# Changing a nanobody against methionine--tRNA ligase

The nanobody covers a patch of methionine--tRNA ligase made of strands, loops and a little helix, where nonpolar side chains lie among charged and polar ones. Nothing here is measured: every structure and outcome is a computed prediction.

Target sequence: MESQQQQAAPAAQQPAAAPAPIPATITYDDFAKLALRVATIVEAAAIEKSKKLLRLQIDLGNNERRQILAGIKEHYAPEQLVGRQIVVIANLAPREVIKGETSYGMLLAAHDAATGKVILVAPSDVAGPGSKVS

Starting nanobody: QVQLQESGGGLVQPGGSLRLSCIASGRTSRLLFMGWFRQVPGKERTFVSGILWALGTTYYVNSVKGRFTISRDRAKNTVYLQMNSLKPEDTAVYYCAALLILDPDAYWGQGTQVTVSS

Numbering runs sequentially along each chain rather than following an antibody scheme. All changes are in the binder, whose binding loops are CDR1, CDR2 and CDR3. Each variant is built on, and compared with, the best design so far.

## L31R

Would L31R help or hurt the interaction with the target?

Prediction: Help. In CDR1, leucine and arginine alike only graze target V126, and binder K65 now sits near the like-charged target R65. These contacts do not explain the gain. L31R is carried forward.

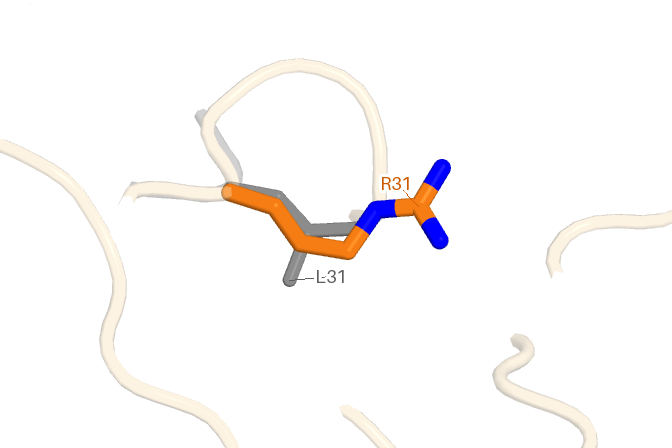
L31R, with no target residue near enough to draw; close-ups show old side chains in gray, new ones in orange and target residues in blue. Only one of the repeated predictions is pictured each time, with dashes for its possible hydrogen bonds; a bond that most other predictions lack is treated as absent in the text.

## F33M/L52Y

What does F33M/L52Y do to affinity for the target?

Prediction: Lowers it sharply, leaving no reliable pose. F33 in CDR1 rests on target V82 and G83, and L52 in CDR2 on target P129. Losing one ring and adding another may spoil the fit, so both changes are dropped.

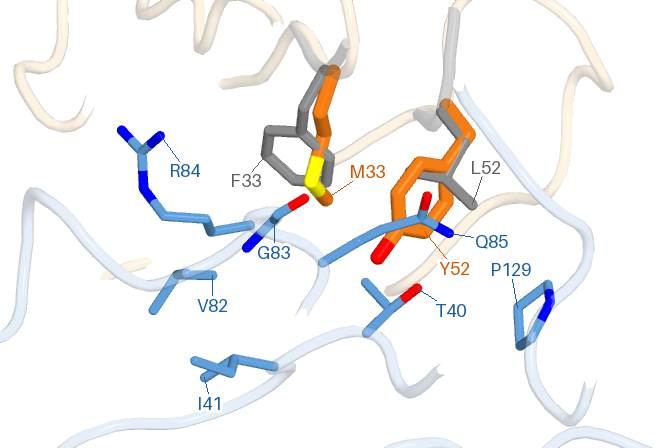
F33M/L52Y overlaid on the earlier pose, near target V82, G83 and P129.

## L52P/L100N

Does the L52P/L100N variant enhance binding to the target?

Prediction: No, it greatly reduces binding, and the binder's placement becomes uncertain. Proline could distort CDR2 where L52 meets target P129, while L100 in CDR3 only brushes target R84. Their effects cannot be separated, and neither is kept.

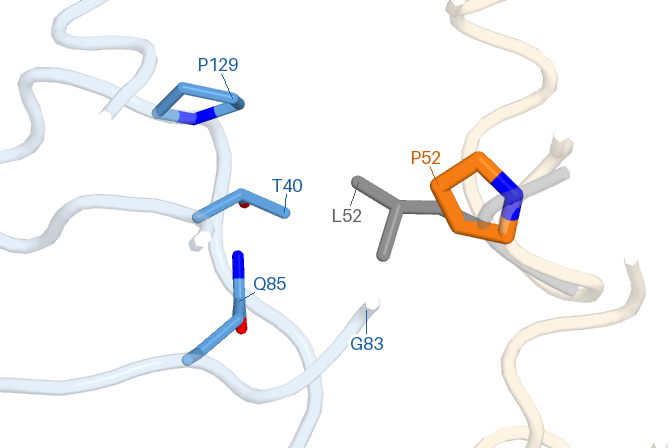
L52P near target T40, G83, Q85 and P129.

## L99E/D103Y

Would L99E/D103Y strengthen or weaken the interaction?

Prediction: Weaken it badly, with no dependable pose. In CDR3, L99 lies against target G83 and R84, and the D103 backbone hydrogen-bonds to that arginine. Glutamate may be a poor substitute for nonpolar packing, or tyrosine may reshape the loop. Both are discarded.

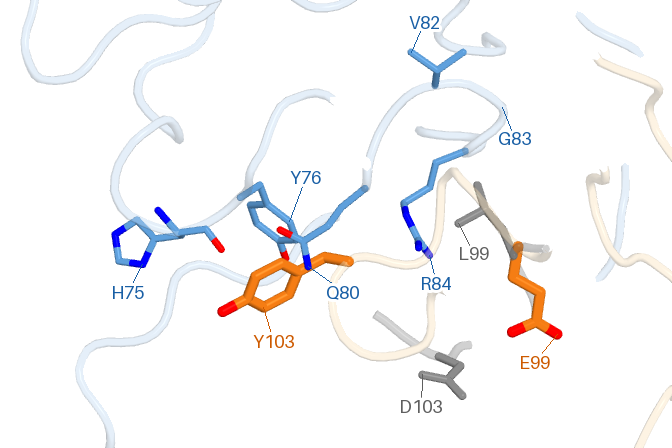
L99E/D103Y overlaid on the earlier pose, near target Y76, G83 and R84.

## L32K/L102N/A106E

How does L32K/L102N/A106E affect affinity?

Prediction: Lowers it steeply, and no convincing complex forms. L32 in CDR1 contacts target R84 and Q85; in CDR3, L102 skims target S124 and A106 skims target E79 and Q80. Both new charges could face like charges, suggesting repulsion. The set is dropped.

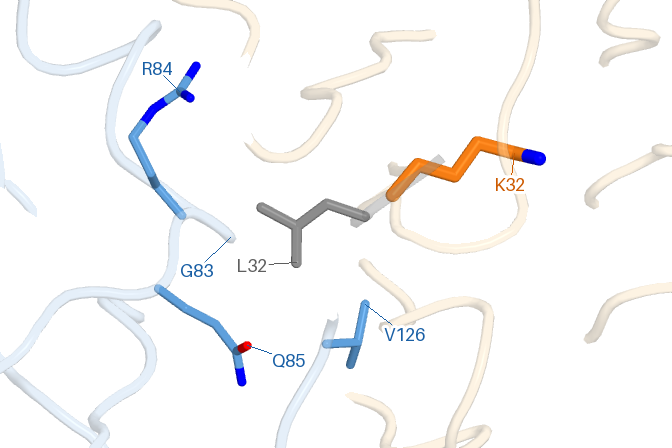
L32K overlaid on the earlier pose, near target R84, Q85 and V126.

## L32A/L55I/I101P

Does the L32A/L55I/I101P variant enhance binding?

Prediction: No, binding falls greatly and the pose is unresolved. L32 meets target R84 and Q85, L55 in CDR2 meets target V126, and I101 in CDR3 meets target D125 and V126. Proline may constrain CDR3 unfavorably, though no change is isolated. The variant is set aside.

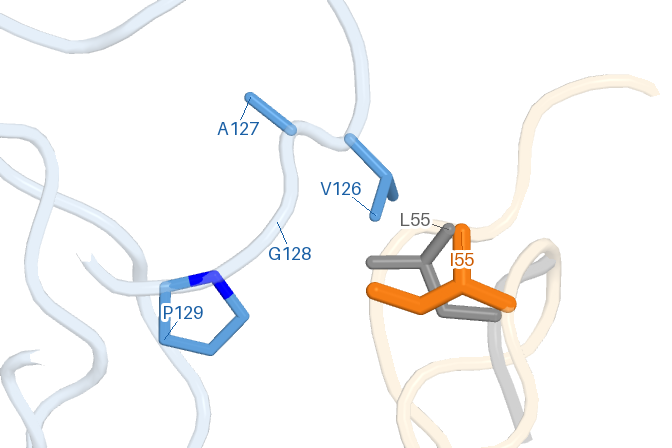
L55I near target V126, A127, G128 and P129.

## L102Y/D103E

Would L102Y/D103E help or hurt the interaction?

Prediction: Hurt, severely, leaving no trustworthy pose. L102 has only slight contact with target S124, and D103 reaches target R84 through its backbone. Those contacts do not explain the loss, though larger side chains might alter the loop's shape. Neither change stays.

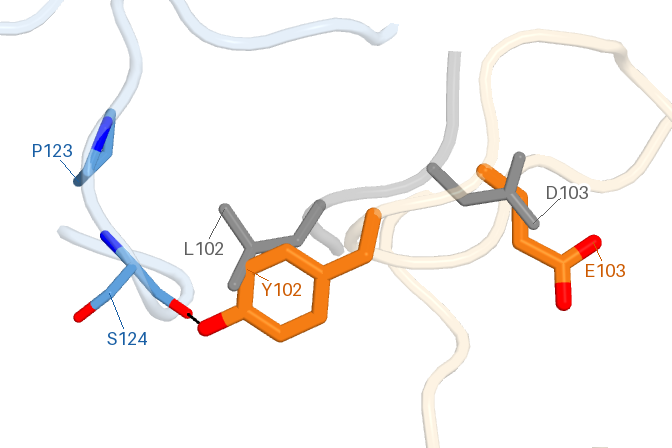
L102Y/D103E near target P123 and S124.

## A54I/L100D/L102Y

What does A54I/L100D/L102Y do to affinity?

Prediction: Lowers it greatly, and the binder cannot be placed with confidence. A54 in CDR2, L100 and L102 only graze target V126, R84 and S124, respectively, so lost contacts explain little. L102Y recurs here but is never tested alone. All are dropped.

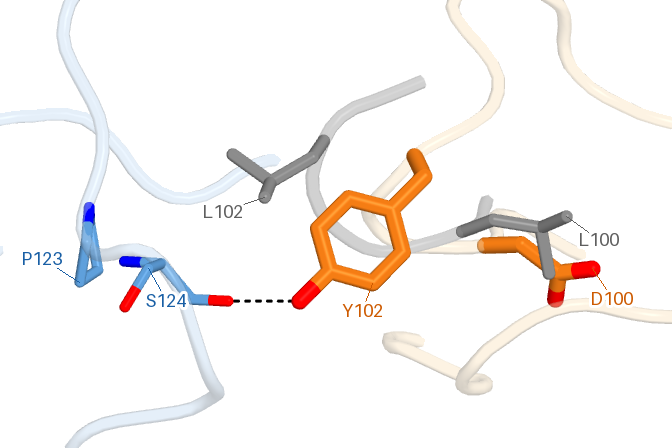
L100D and L102Y near target P123 and S124.

## F33N/L52N/Y59L

Does the F33N/L52N/Y59L variant improve binding?

Prediction: No, it reduces binding drastically, with no reliable pose. Binder Y59 in CDR2 lies on target T40, V42 and D59 and hydrogen-bonds to the aspartate, which a leucine side chain cannot do. The asparagines also replace nonpolar groups on target V82, G83 and P129. The combined loss plausibly undoes the interface, and nothing is kept.

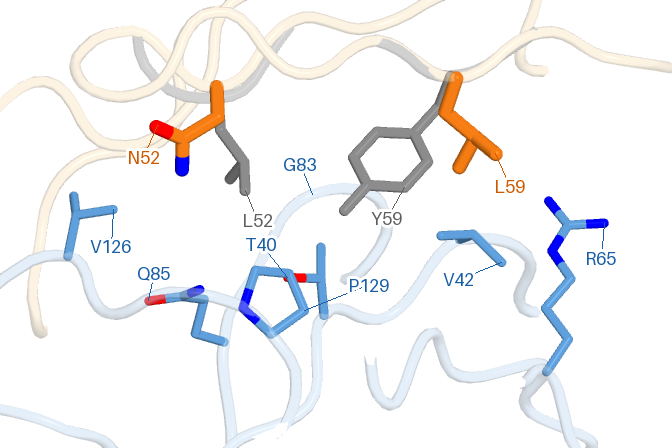
Y59L and L52N overlaid on the earlier pose, near target T40, V42 and P129.

## L55K

Would L55K help or hurt the interaction?

Prediction: Hurt, by a wide margin, and the pose becomes uncertain. L55 sits against target V126. A valine offers nothing to offset a lysine's charge, so this position probably needs a nonpolar side chain. Leucine stays.

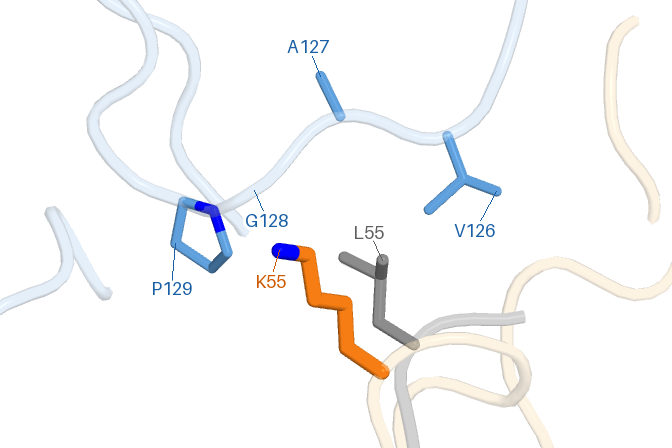
L55K near target V126, A127, G128 and P129.

## A106N

How does A106N affect affinity?

Prediction: Raises it. Alanine hardly reaches target E79 and Q80, whereas asparagine hydrogen-bonds to the target's E79 backbone and to R84. The binder's D105 backbone also gains a bond to target R84, while F33 loses touch with target V82. An amide can both donate and accept hydrogen bonds, which likely suits this polar spot. A106N is carried forward.

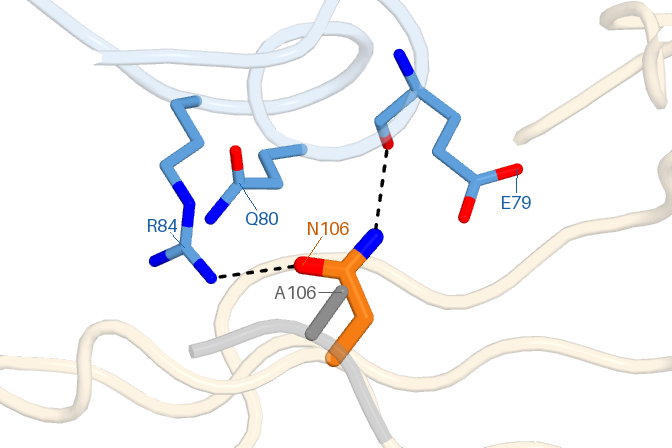
A106N near target E79, Q80 and R84.

## L32S/L55I

Does the L32S/L55I variant enhance binding?

Prediction: Yes, it enhances binding. L32 lies on target Q85 and V126, while serine only brushes V126; I55 keeps leucine's packing on that valine. The contacts do not explain the gain or say which change supplies it, but a large side chain at 32 appears dispensable. Both are carried forward.

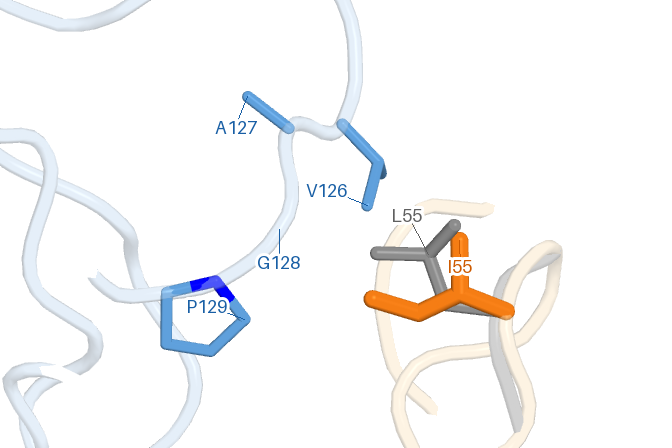
L55I beside target V126, A127, G128 and P129.

## I55K/P104R

Would I55K/P104R strengthen or weaken the interaction?

Prediction: Weaken it greatly, with no dependable pose. I55 covers target V126, and the backbone of P104 in CDR3 bonds to target R84. Given the L55K result, lysine is the likelier cause. Neither change is kept.

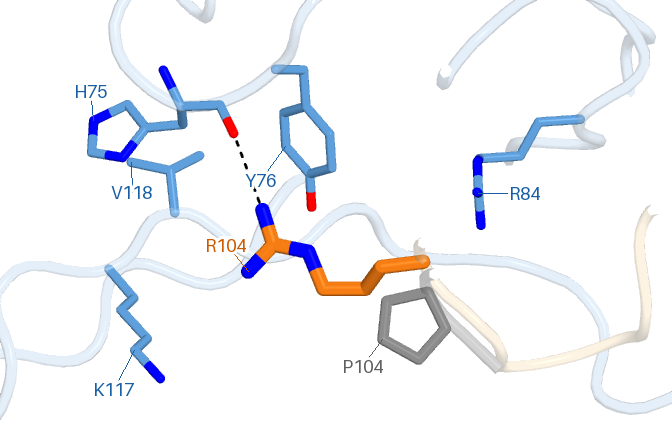
P104R near target H75, Y76, R84 and V118.

## I55K

What does I55K alone do to affinity?

Prediction: Lowers it sharply, again leaving the placement unresolved. Lysine is enough to cause the loss without P104R, which supports the inference that target V126 needs a nonpolar partner here. Isoleucine stays.

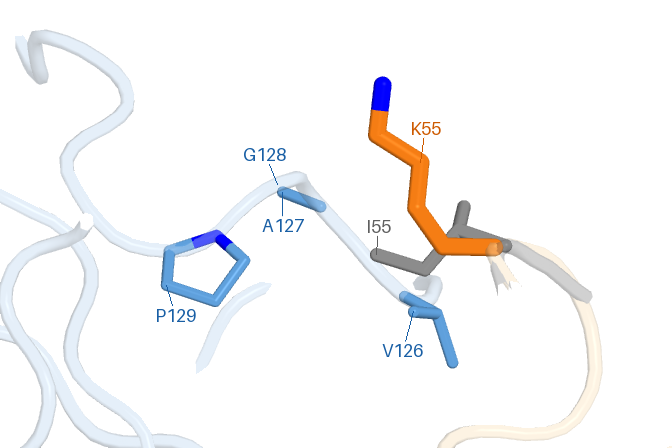
I55K overlaid on the earlier pose, near target V126 through P129.

## F33N

Does the F33N variant enhance binding?

Prediction: No, it greatly reduces binding. Asparagine keeps phenylalanine's contact with target G83 and adds a hydrogen bond to its backbone, while binder I101 gains contact with target S124. The contacts do not account for the drop; perhaps the ring fills space or supports neighboring loops. F33 stays.

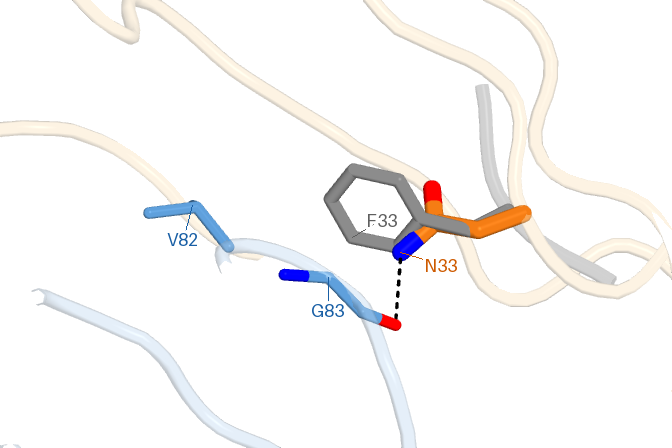
F33N near target V82 and G83.

## I55F/L99A/N106K

Would I55F/L99A/N106K help or hurt the interaction?

Prediction: Hurt, considerably. F55 spreads from target V126 onto A127 and G128, but A99 loses leucine's hold on target G83 and R84. K106 bonds to the target's E79 and V82 backbones and touches Q80, yet gives up the bond to R84. Binder I101 gains contact with target S124, and binder Y59 loses a hydrogen bond to target T40. Weaker engagement of R84 may outweigh the additions, and the set is dropped.

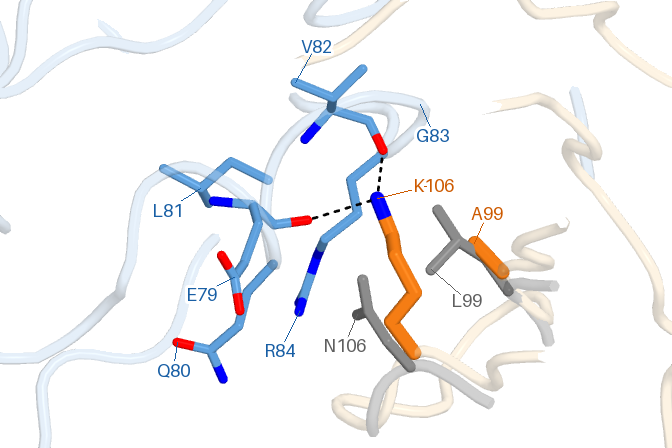
L99A and N106K near target E79, Q80, V82, G83 and R84.

## P104R

How does P104R alone affect affinity?

Prediction: Leaves it essentially unchanged. Arginine keeps the backbone bond to target R84, lies against target Y76, and hydrogen-bonds to Y76 and the target's V118 backbone. Binder D105 gains a bond to target Q80, and I101 a contact with target S124. Losing proline's rigidity may offset these additions. P104 stays.

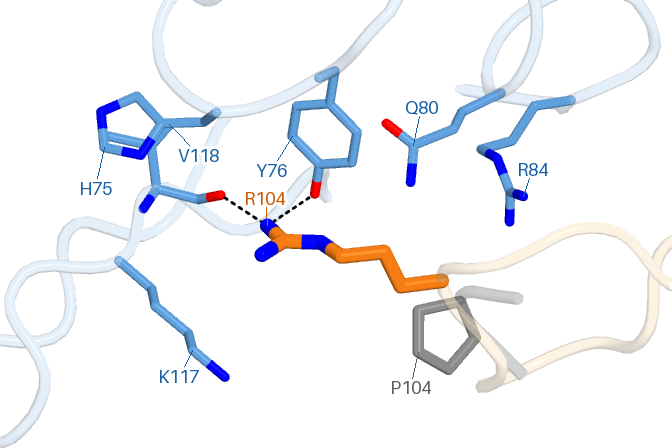
P104R near target Y76, Q80, R84 and V118.

## T57V/L100Y/I101T

Does the T57V/L100Y/I101T variant enhance binding?

Prediction: Yes, it enhances binding. In CDR2, position 57 trades a faint contact with target D59 for one with target P129. Y100 makes a backbone hydrogen bond to target R84, which leucine only grazed. T101 shifts the packing from target D125 and V126 to S124 and D125, and bonds to the S124 backbone. The new hydrogen bonds may help, though no single change can be credited. All are carried forward.

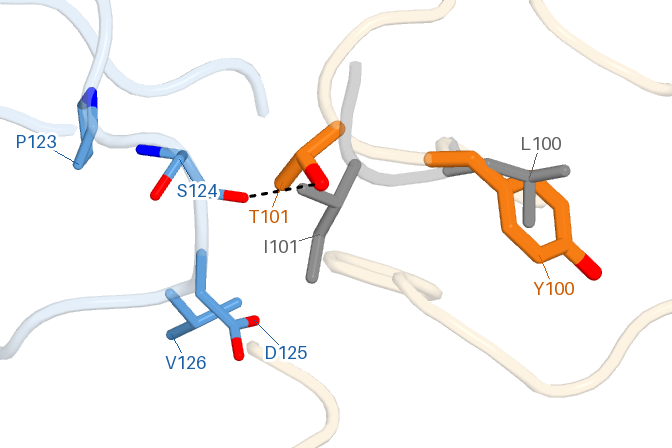
L100Y and I101T near target P123, S124, D125 and V126.

## The resulting design

The best design overall combines L31R, L32S, L55I, T57V, L100Y, I101T and A106N. It has a confidently modelled interface and is predicted to bind far better than the starting nanobody.

Final sequence: QVQLQESGGGLVQPGGSLRLSCIASGRTSRRSFMGWFRQVPGKERTFVSGILWAIGVTYYVNSVKGRFTISRDRAKNTVYLQMNSLKPEDTAVYYCAALYTLDPDNYWGQGTQVTVSS

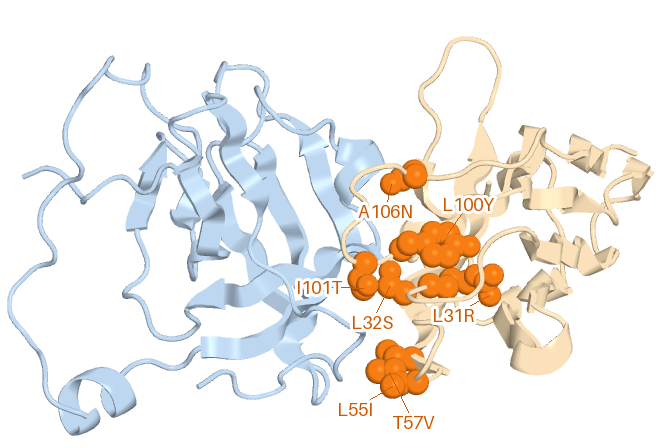
The whole final complex, with the target pale blue, the binder pale orange and side chains that differ from the start as orange spheres.

## What this target wants from a binder

The predictions favor a CDR3 that surrounds target R84 with hydrogen bonds, from the backbones of binder positions 100, 103, 104 and 105 and from N106, with L99 packed alongside. Asparagine at 106 is favored on its own; tyrosine at 100 and threonine at 101, which reaches target S124, are supported only as part of a group.

They also favor phenylalanine at binder position 33 over target G83, and leucine or isoleucine at 55 against target V126. Binder L52 covers target V126 and P129, and binder Y59 hydrogen-bonds to target T40 and D59, although both are changed only in combinations. The framework adds contacts that no variant changes directly: F47 on target V82, and W108 and a salt bridge from R45 at target E79.

The clearest things to avoid are lysine at 55 and asparagine at 33. Prolines at 52 or 101, and replacements at 99, 102 or 103, call for caution because every combination containing them fares much worse. An added hydrogen bond does not by itself ensure better predicted binding.